# Tuning a minibinder against a Bacillaceae DUF2487 protein

Target, a DUF2487 domain-containing protein from Bacillaceae: MKWTAKDVDMYQQAKEYVDTALVPCVPIGITNMKAFAEMSEHTLFIANEVERQFKGRVMLFPPLTYFVQEQIQARVYEWINMLKQAGFQHICFLTSHADIADESFVYVPALPLEHADGAYKQKVMRQQVEQVMDALVAKWTLKN

Starting minibinder, 80 residues: SNESKLKKLRFKVESILTNPGIPDEVKEKIRKAYEKLIKKKNVSKEEIRKVVEYIKEQLKPYFPGGDFMLDDFEEEVLND

Structure prediction before any mutation:
Amino acid sequence: MKWTAKDVDMYQQAKEYVDTALVPCVPIGITNMKAFAEMSEHTLFIANEVERQFKGRVMLFPPLTYFVQEQIQARVYEWINMLKQAGFQHICFLTSHADIADESFVYVPALPLEHADGAYKQKVMRQQVEQVMDALVAKWTLKN
Amino acid sequence: SNESKLKKLRFKVESILTNPGIPDEVKEKIRKAYEKLIKKKNVSKEEIRKVVEYIKEQLKPYFPGGDFMLDDFEEEVLND
Repeated sequence: MKWTAKDVDMYQQAKEYVDTALVPCVPIGITNMKAFAEMSEHTLFIANEVERQFKGRVMLFPPLTYFVQEQIQARVYEWINMLKQAGFQHICFLTSHADIADESFVYVPALPLEHADGAYKQKVMRQQVEQVMDALVAKWTLKN
Repeated sequence: SNESKLKKLRFKVESILTNPGIPDEVKEKIRKAYEKLIKKKNVSKEEIRKVVEYIKEQLKPYFPGGDFMLDDFEEEVLND
């Protein structure tokens, strides 16, 4: 499920099955704007692939977008509160910016792949998609 | 490759078997079909397709908006 009116209509008929919210976290920096845009592209690519693999269980939300100088902890807690209130049992934030020591975050670093060959680039992307998928399966297995 | 297809199928099966909204009887049928498949030494694409079709049929009554969550299930597993 993606954040479109069509998919939301389908989600509303499947709330007991679509219990996982996936939220990309994308930074904006006014210094090194290209690097932050690349992080955002990477994060969104991984998030879209994870949603595609877990259709029927995962809702992909619009990104939590922030300036790198912001303290986002209060915003993250508010997103968790609102998404739990909507009925999502599991909430996963996806980031390429920083490894946040919080169980709701999964870190997928944006590697310098612009000059790598296409086969190696695809391998790295596939490995990171699988990392996120493994993290979601672990959440689902723990029954918390 | 068929190994890659089986890995994709594993993720989808894990998402089903861990879903509390799906009845345990249905999950047990799916678990048995999946386990029988992965015990085979050389699994053909057609054998994977048959198990995917079986899983879709078991889940069909629990997605009343139609098969929209399952429509791409076969495509997602078999297009490698």

The binder's first helix lay across a hydrophobic patch formed by target F54, M133, V137 and W140. The following loop met target Y17 and R57, a later loop reached target M1, M10 and G56, and acidic residues on helix 4 faced target R52 and K55. All structures and binding effects here come from computation, not measurement.

Each mutant was built on the current lead, initially the starting design, and compared with it.

## The loops around target Y17 and R57

E14D/G21S ranked about level with the current lead. On helix 1, the shorter aspartate still touched target V137. In the loop, serine turned a glancing approach into packing against target E16 and Y17, with a hydrogen bond to the E16 backbone. The added contacts brought no net predicted benefit, and neither mutation was kept.

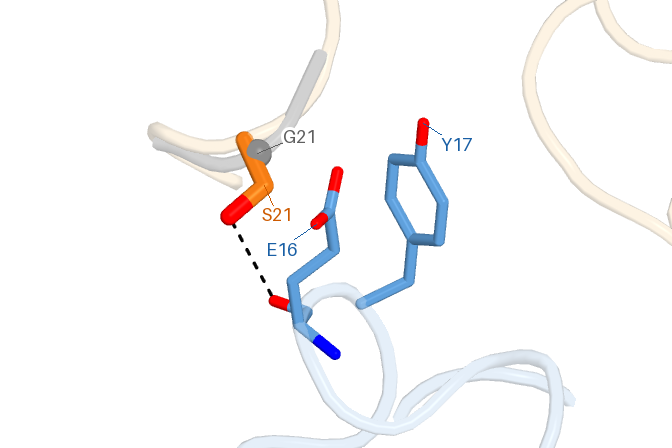
G21S beside target E16 and Y17, with the old side chain in gray, the new one in orange and target residues in blue. In every panel, a dashed line is a polar contact in that particular model; only those that persist from model to model count as bonds in the text.

N19Y/F63V produced a large predicted loss. Binder N19 had hydrogen-bonded to the backbone of target Y17, whereas tyrosine bonded to that of target G56. Valine at loop position 63 still met target Y17, but binder I22 and Y62 stopped packing there, and binder T18 lost its backbone hydrogen bond to target R57. A bulky ring at 19 may have displaced its neighbors, though either mutation could have contributed.

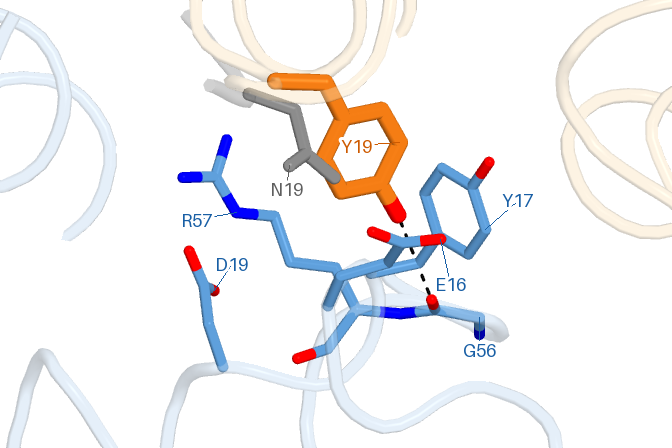
N19Y among target E16, Y17, D19, G56 and R57.

K7N/N19H underperformed in silico. On helix 1, asparagine replaced a salt bridge to target E130 with a hydrogen bond. Histidine preserved the bond to the target Y17 backbone, yet binder I22 again left Y17, and the T18 backbone again let go of target R57.

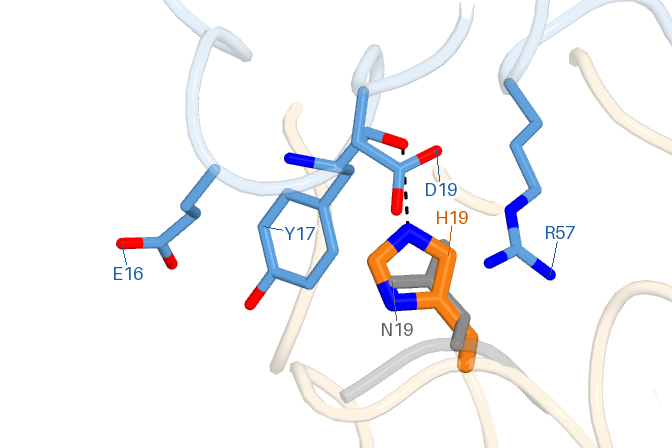
N19H with target E16, Y17, D19 and R57.

F63Y left the ranking essentially unchanged. The ring stayed against target Y17, and the tyrosine added a hydrogen bond to the target G56 backbone. Meanwhile, binder Y62 lost its backbone bond to target Y17, so the changes may have offset each other.

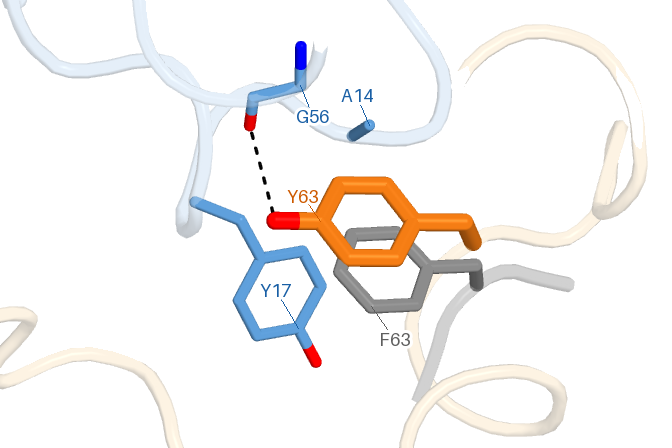
F63Y near target A14, Y17 and G56.

F63Q/D72A also came out about even. Glutamine only grazed target Y17, and alanine on helix 4 exchanged a salt bridge with target K55 for packing against target R52. A new hydrogen bond between the backbones of binder M69 and target K55 may have compensated.

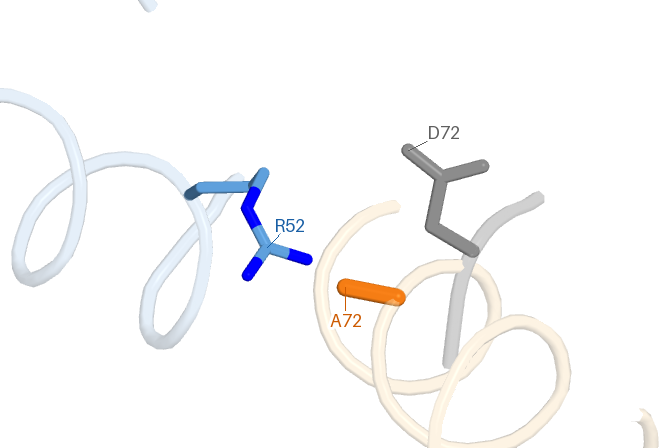
D72A beside target R52, with the old binder laid onto the new pose.

N19H alone was predicted to impair binding. As before, histidine held the hydrogen bond to the target Y17 backbone while binder T18 lost its backbone bond and I22 its packing. This mutant isolated the cost of histidine, and suggested that a ring here can satisfy its own partner while unsettling the surrounding loop.

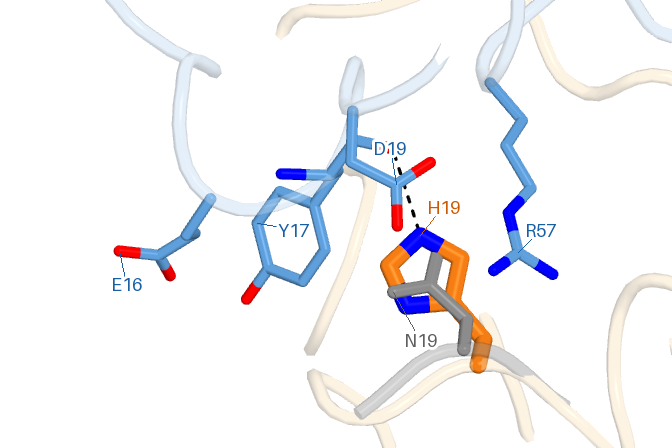
The single mutation N19H amid target E16, Y17, D19 and R57.

The calculation disfavored N19E/E76A. Glutamate formed a salt bridge with target R57 but gave up the bond to the target Y17 backbone, and the same binder T18 and I22 contacts disappeared. On helix 4, position 76 lost its salt bridge to target R52 and met target Q53 instead. Either site could account for the result, and the starting design remained the current lead.

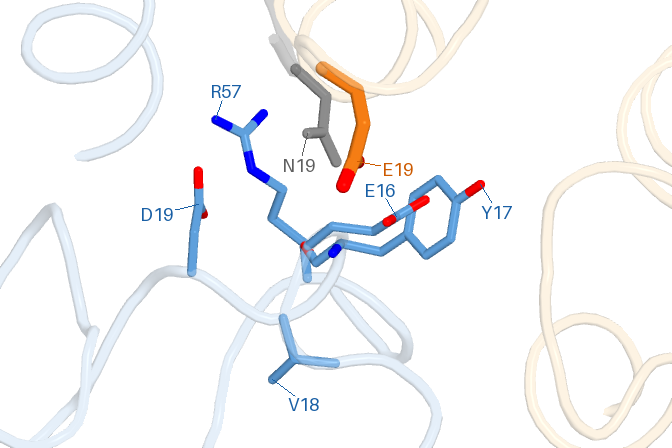
N19E with target E16, Y17, V18, D19 and R57.

## The patch at target M1 and M10, and the polar edges

F68Y outperformed the current lead in silico and was carried forward. Phenylalanine in this loop had rested against target M1 and M10, and tyrosine kept both while extending to target K55 and G56. A ring tipped with a hydroxyl plausibly suits a spot where greasy methionines border a more polar surface, although no hydrogen bond from that hydroxyl appeared.

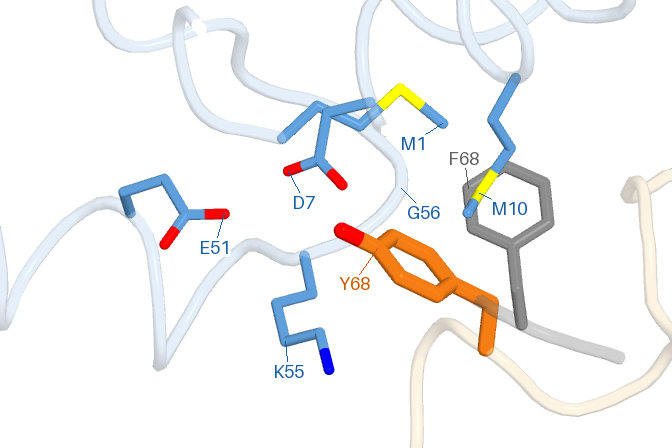
F68Y among target M1, D7, M10, E51, K55 and G56.

K7R made no appreciable difference to the prediction. In the current lead, this helix 1 lysine had no stable partner. Arginine formed a salt bridge with target E130, and binder R10 paired with target D134. Such charge pairs often add little, because water competes for both partners.

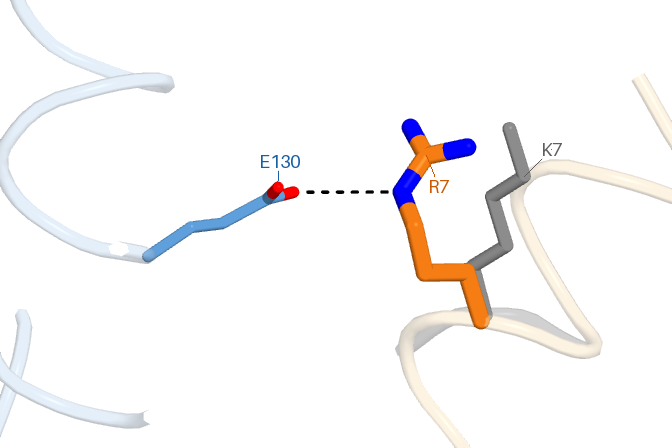
K7R opposite target E130.

G21A ranked alongside the current lead. Alanine settled against target E16 and Y17, which glycine had only brushed. As with the earlier serine, filling this space earned no evident advantage, so glycine stayed.

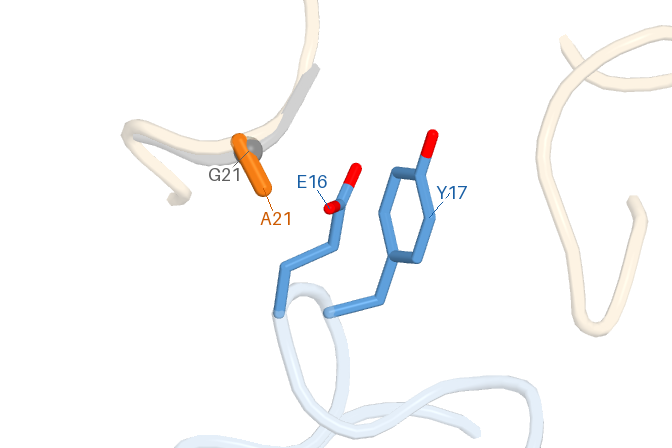
G21A next to target E16 and Y17.

G21R/Y68E ranked far lower. Arginine gained a salt bridge to target E16, but glutamate at 68 lost target M1, M10 and G56, holding only K55. Replacing an aromatic ring with a charge beside the methionines is a likely cause, though the arginine's share could not be separated.

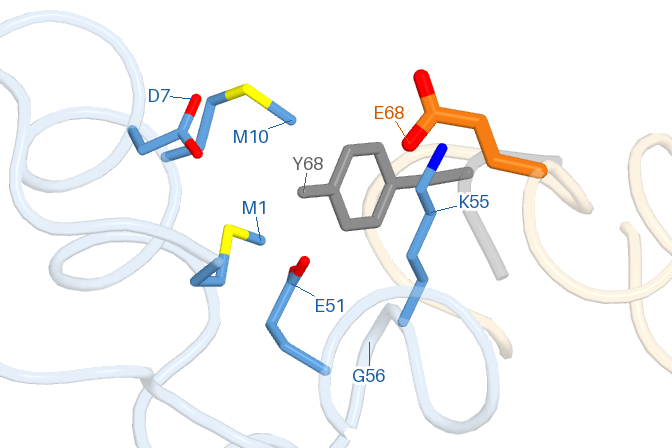
Y68E with target M1, D7, M10, E51, K55 and G56.

N19Q/Y68W was roughly neutral in the calculation. Tryptophan covered the same target residues as tyrosine, consistent with a preference for aromatic rings at 68. Glutamine hydrogen-bonded to the backbones of target Y17 and G56 and, unlike the earlier replacements at 19, spared the contacts of binder T18 and I22. Neither mutation was adopted.

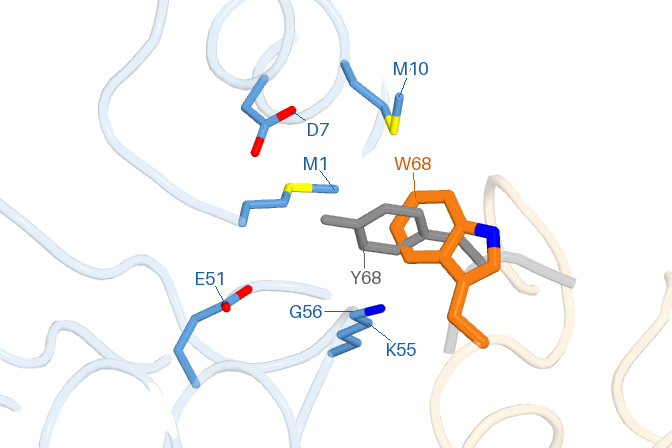
Y68W alongside target M1, D7, M10, E51, K55 and G56.

## The binder's helices and the face around target F54

F11Y/S15A gave a predicted gain and became the current lead. Both positions lie on helix 1. Tyrosine maintained the packing against target F54, M133 and D134 and added a hydrogen bond to D134. Alanine made the same contacts as serine, touching target F54 and W140 and bonding through its backbone to target R57. Alanine favors helices and suits aromatic neighbors, so either mutation, or both, could have helped.

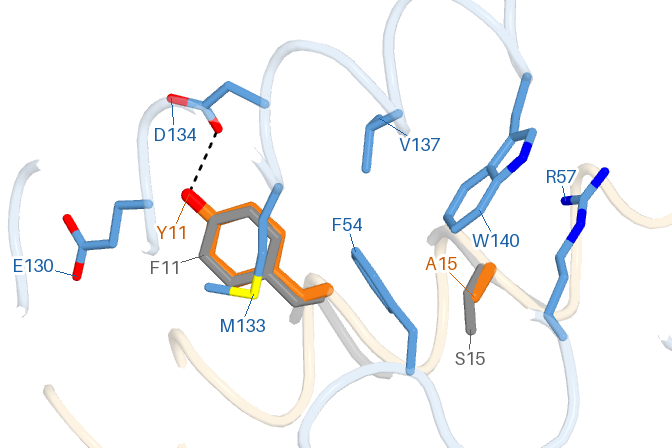
F11Y/S15A against target F54, R57, E130, M133, D134, V137 and W140.

With A15G/D72N, predicted binding declined. Glycine retained the backbone bond to target R57 but had no methyl group to offer target F54 and W140, and it may also have loosened the helix. Asparagine removed a helix 4 salt bridge to target K55, although binder D71 took up that pairing. Since D72 had been replaced in an earlier, neutral mutant, glycine seems the likelier cause.

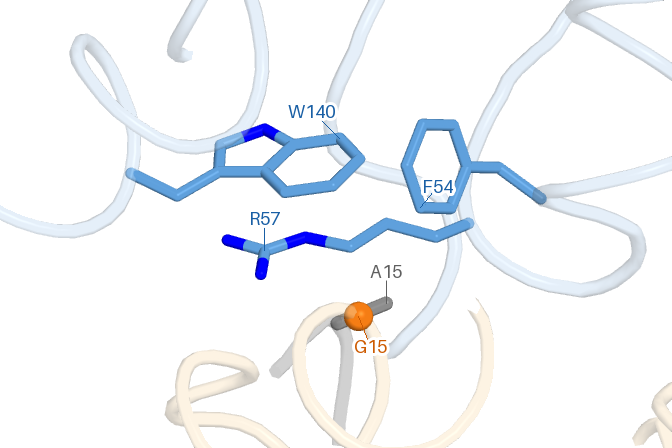
A15G facing target F54, R57 and W140.

E14L/Y62V was predicted to improve binding, and both mutations joined the current lead. Leucine on helix 1 met target V137 as glutamate had, presumably as a better match for that nonpolar side chain. Valine on helix 3 stayed against target Y17 and restored the backbone hydrogen bond to it. Binder K8 and Y11 also picked up target Q53, and binder F63 reached target M1. Neither mutation was tried alone, so the credit belongs to the pair.

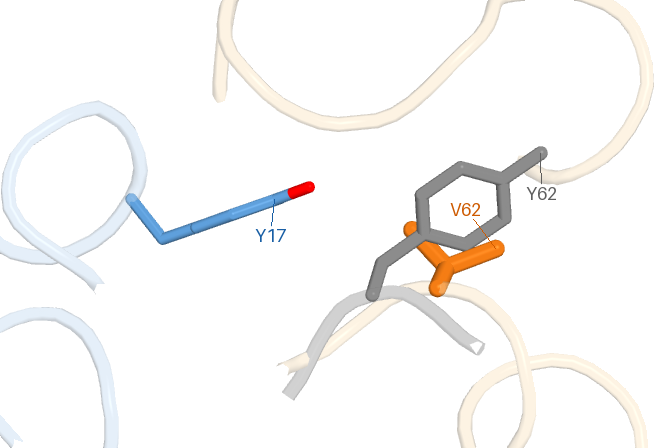
Y62V beside target Y17.

## The loops flanking target G56

Y68M led to a predicted loss. Where tyrosine had spanned target M1, M10, K55 and G56, methionine touched only M10. Binder F63 also came away from both target methionines, and binder D71 lost its salt bridge to target K55. Hydrophobicity alone was apparently insufficient, and a broad, rigid ring may help organize this loop.

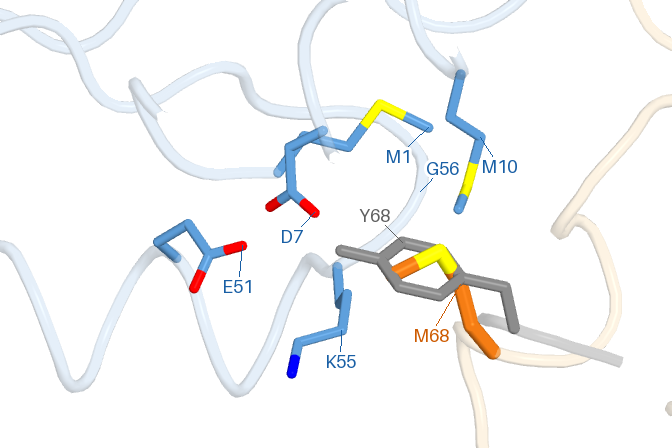
Y68M among target M1, D7, M10, E51, K55 and G56.

N19D effectively tied with the current lead and was not kept. Aspartate traded the hydrogen bond to the target Y17 backbone for a salt bridge with target R57. Glutamate had made a similar trade, but with the shorter acid, binder T18 and I22 held their contacts, which may explain why it was tolerated.

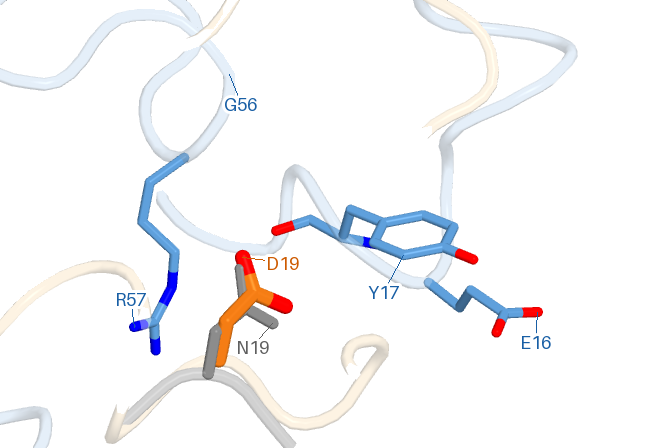
N19D near target E16, Y17, G56 and R57.

G21N/M69L was strongly disfavored by the calculation. Asparagine lay against target E16 and Y17 and bonded to the E16 backbone, while loop position 69 shifted from target G56 to F54 and K55. Binder V62 lost its packing against target Y17, and binder F63 lost target M1 and M10. The pair seems to have disturbed the later loop's fit, but the responsible mutation is uncertain.

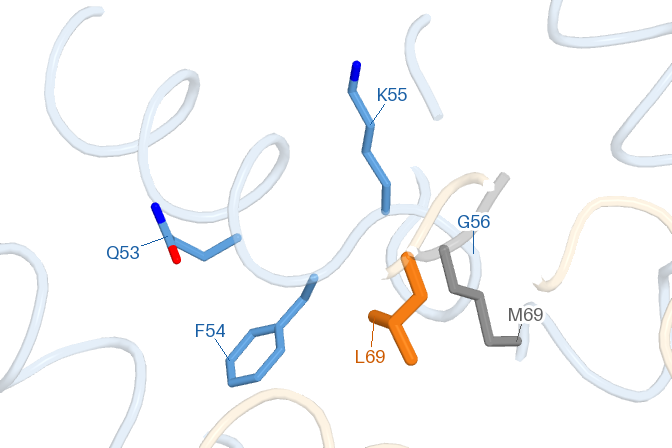
M69L with target Q53, F54, K55 and G56.

K7R/F63Y ranked lower than the current lead. By this stage binder K7 had a salt bridge to target E130, which arginine scarcely reached. Tyrosine at 63 kept target A14, Y17 and G56 but lost M1 and M10. Each mutation had been neutral in an earlier design, which suggests that tolerance depends on the surrounding sequence.

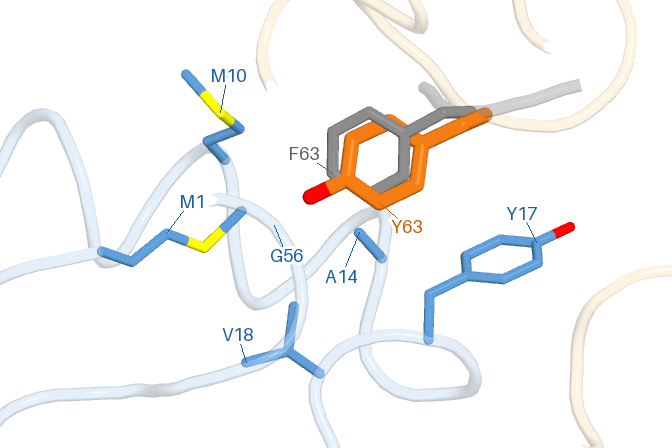
F63Y amid target M1, M10, A14, Y17, V18 and G56.

## The whole interface

The best design carried F11Y/E14L/S15A/Y62V/F68Y. It ranked far above the starting design, and its interface was predicted with confidence.

Final sequence: SNESKLKKLRYKVLAILTNPGIPDEVKEKIRKAYEKLIKKKNVSKEEIRKVVEYIKEQLKPVFPGGDYMLDDFEEEVLND

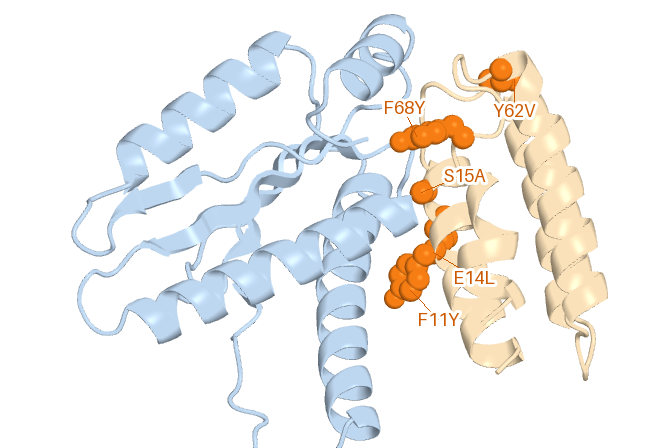
The final complex, with the target in pale blue, the binder in pale orange and side chains that differ from the start as orange spheres.

On helix 1, the predictions favor a largely nonpolar face toward target F54, M133, V137 and W140. That means tyrosine at 11, able to hydrogen-bond to target D134, leucine at 14 and alanine at 15, with valine at 62 on helix 3 against target Y17. These choices arrived in pairs, so their individual value is unresolved.

In the loops, the predictions favor an aromatic ring at binder position 68 spanning target M1, M10, K55 and G56, with tyrosine the best supported. Position 19 suits asparagine, aspartate or possibly glutamine, all of which left binder T18 and I22 engaged with target R57 and Y17. Phenylalanine at 63 and methionine at 69 are the safest choices for their loop.

The predictions argue against rings at 19 and methionine at 68, and, less certainly, against glutamate at either position and glycine at 15. Extra contacts from positions 7 and 21 brought no predicted gain, so a new hydrogen bond or salt bridge is best judged together with what its neighbors lose.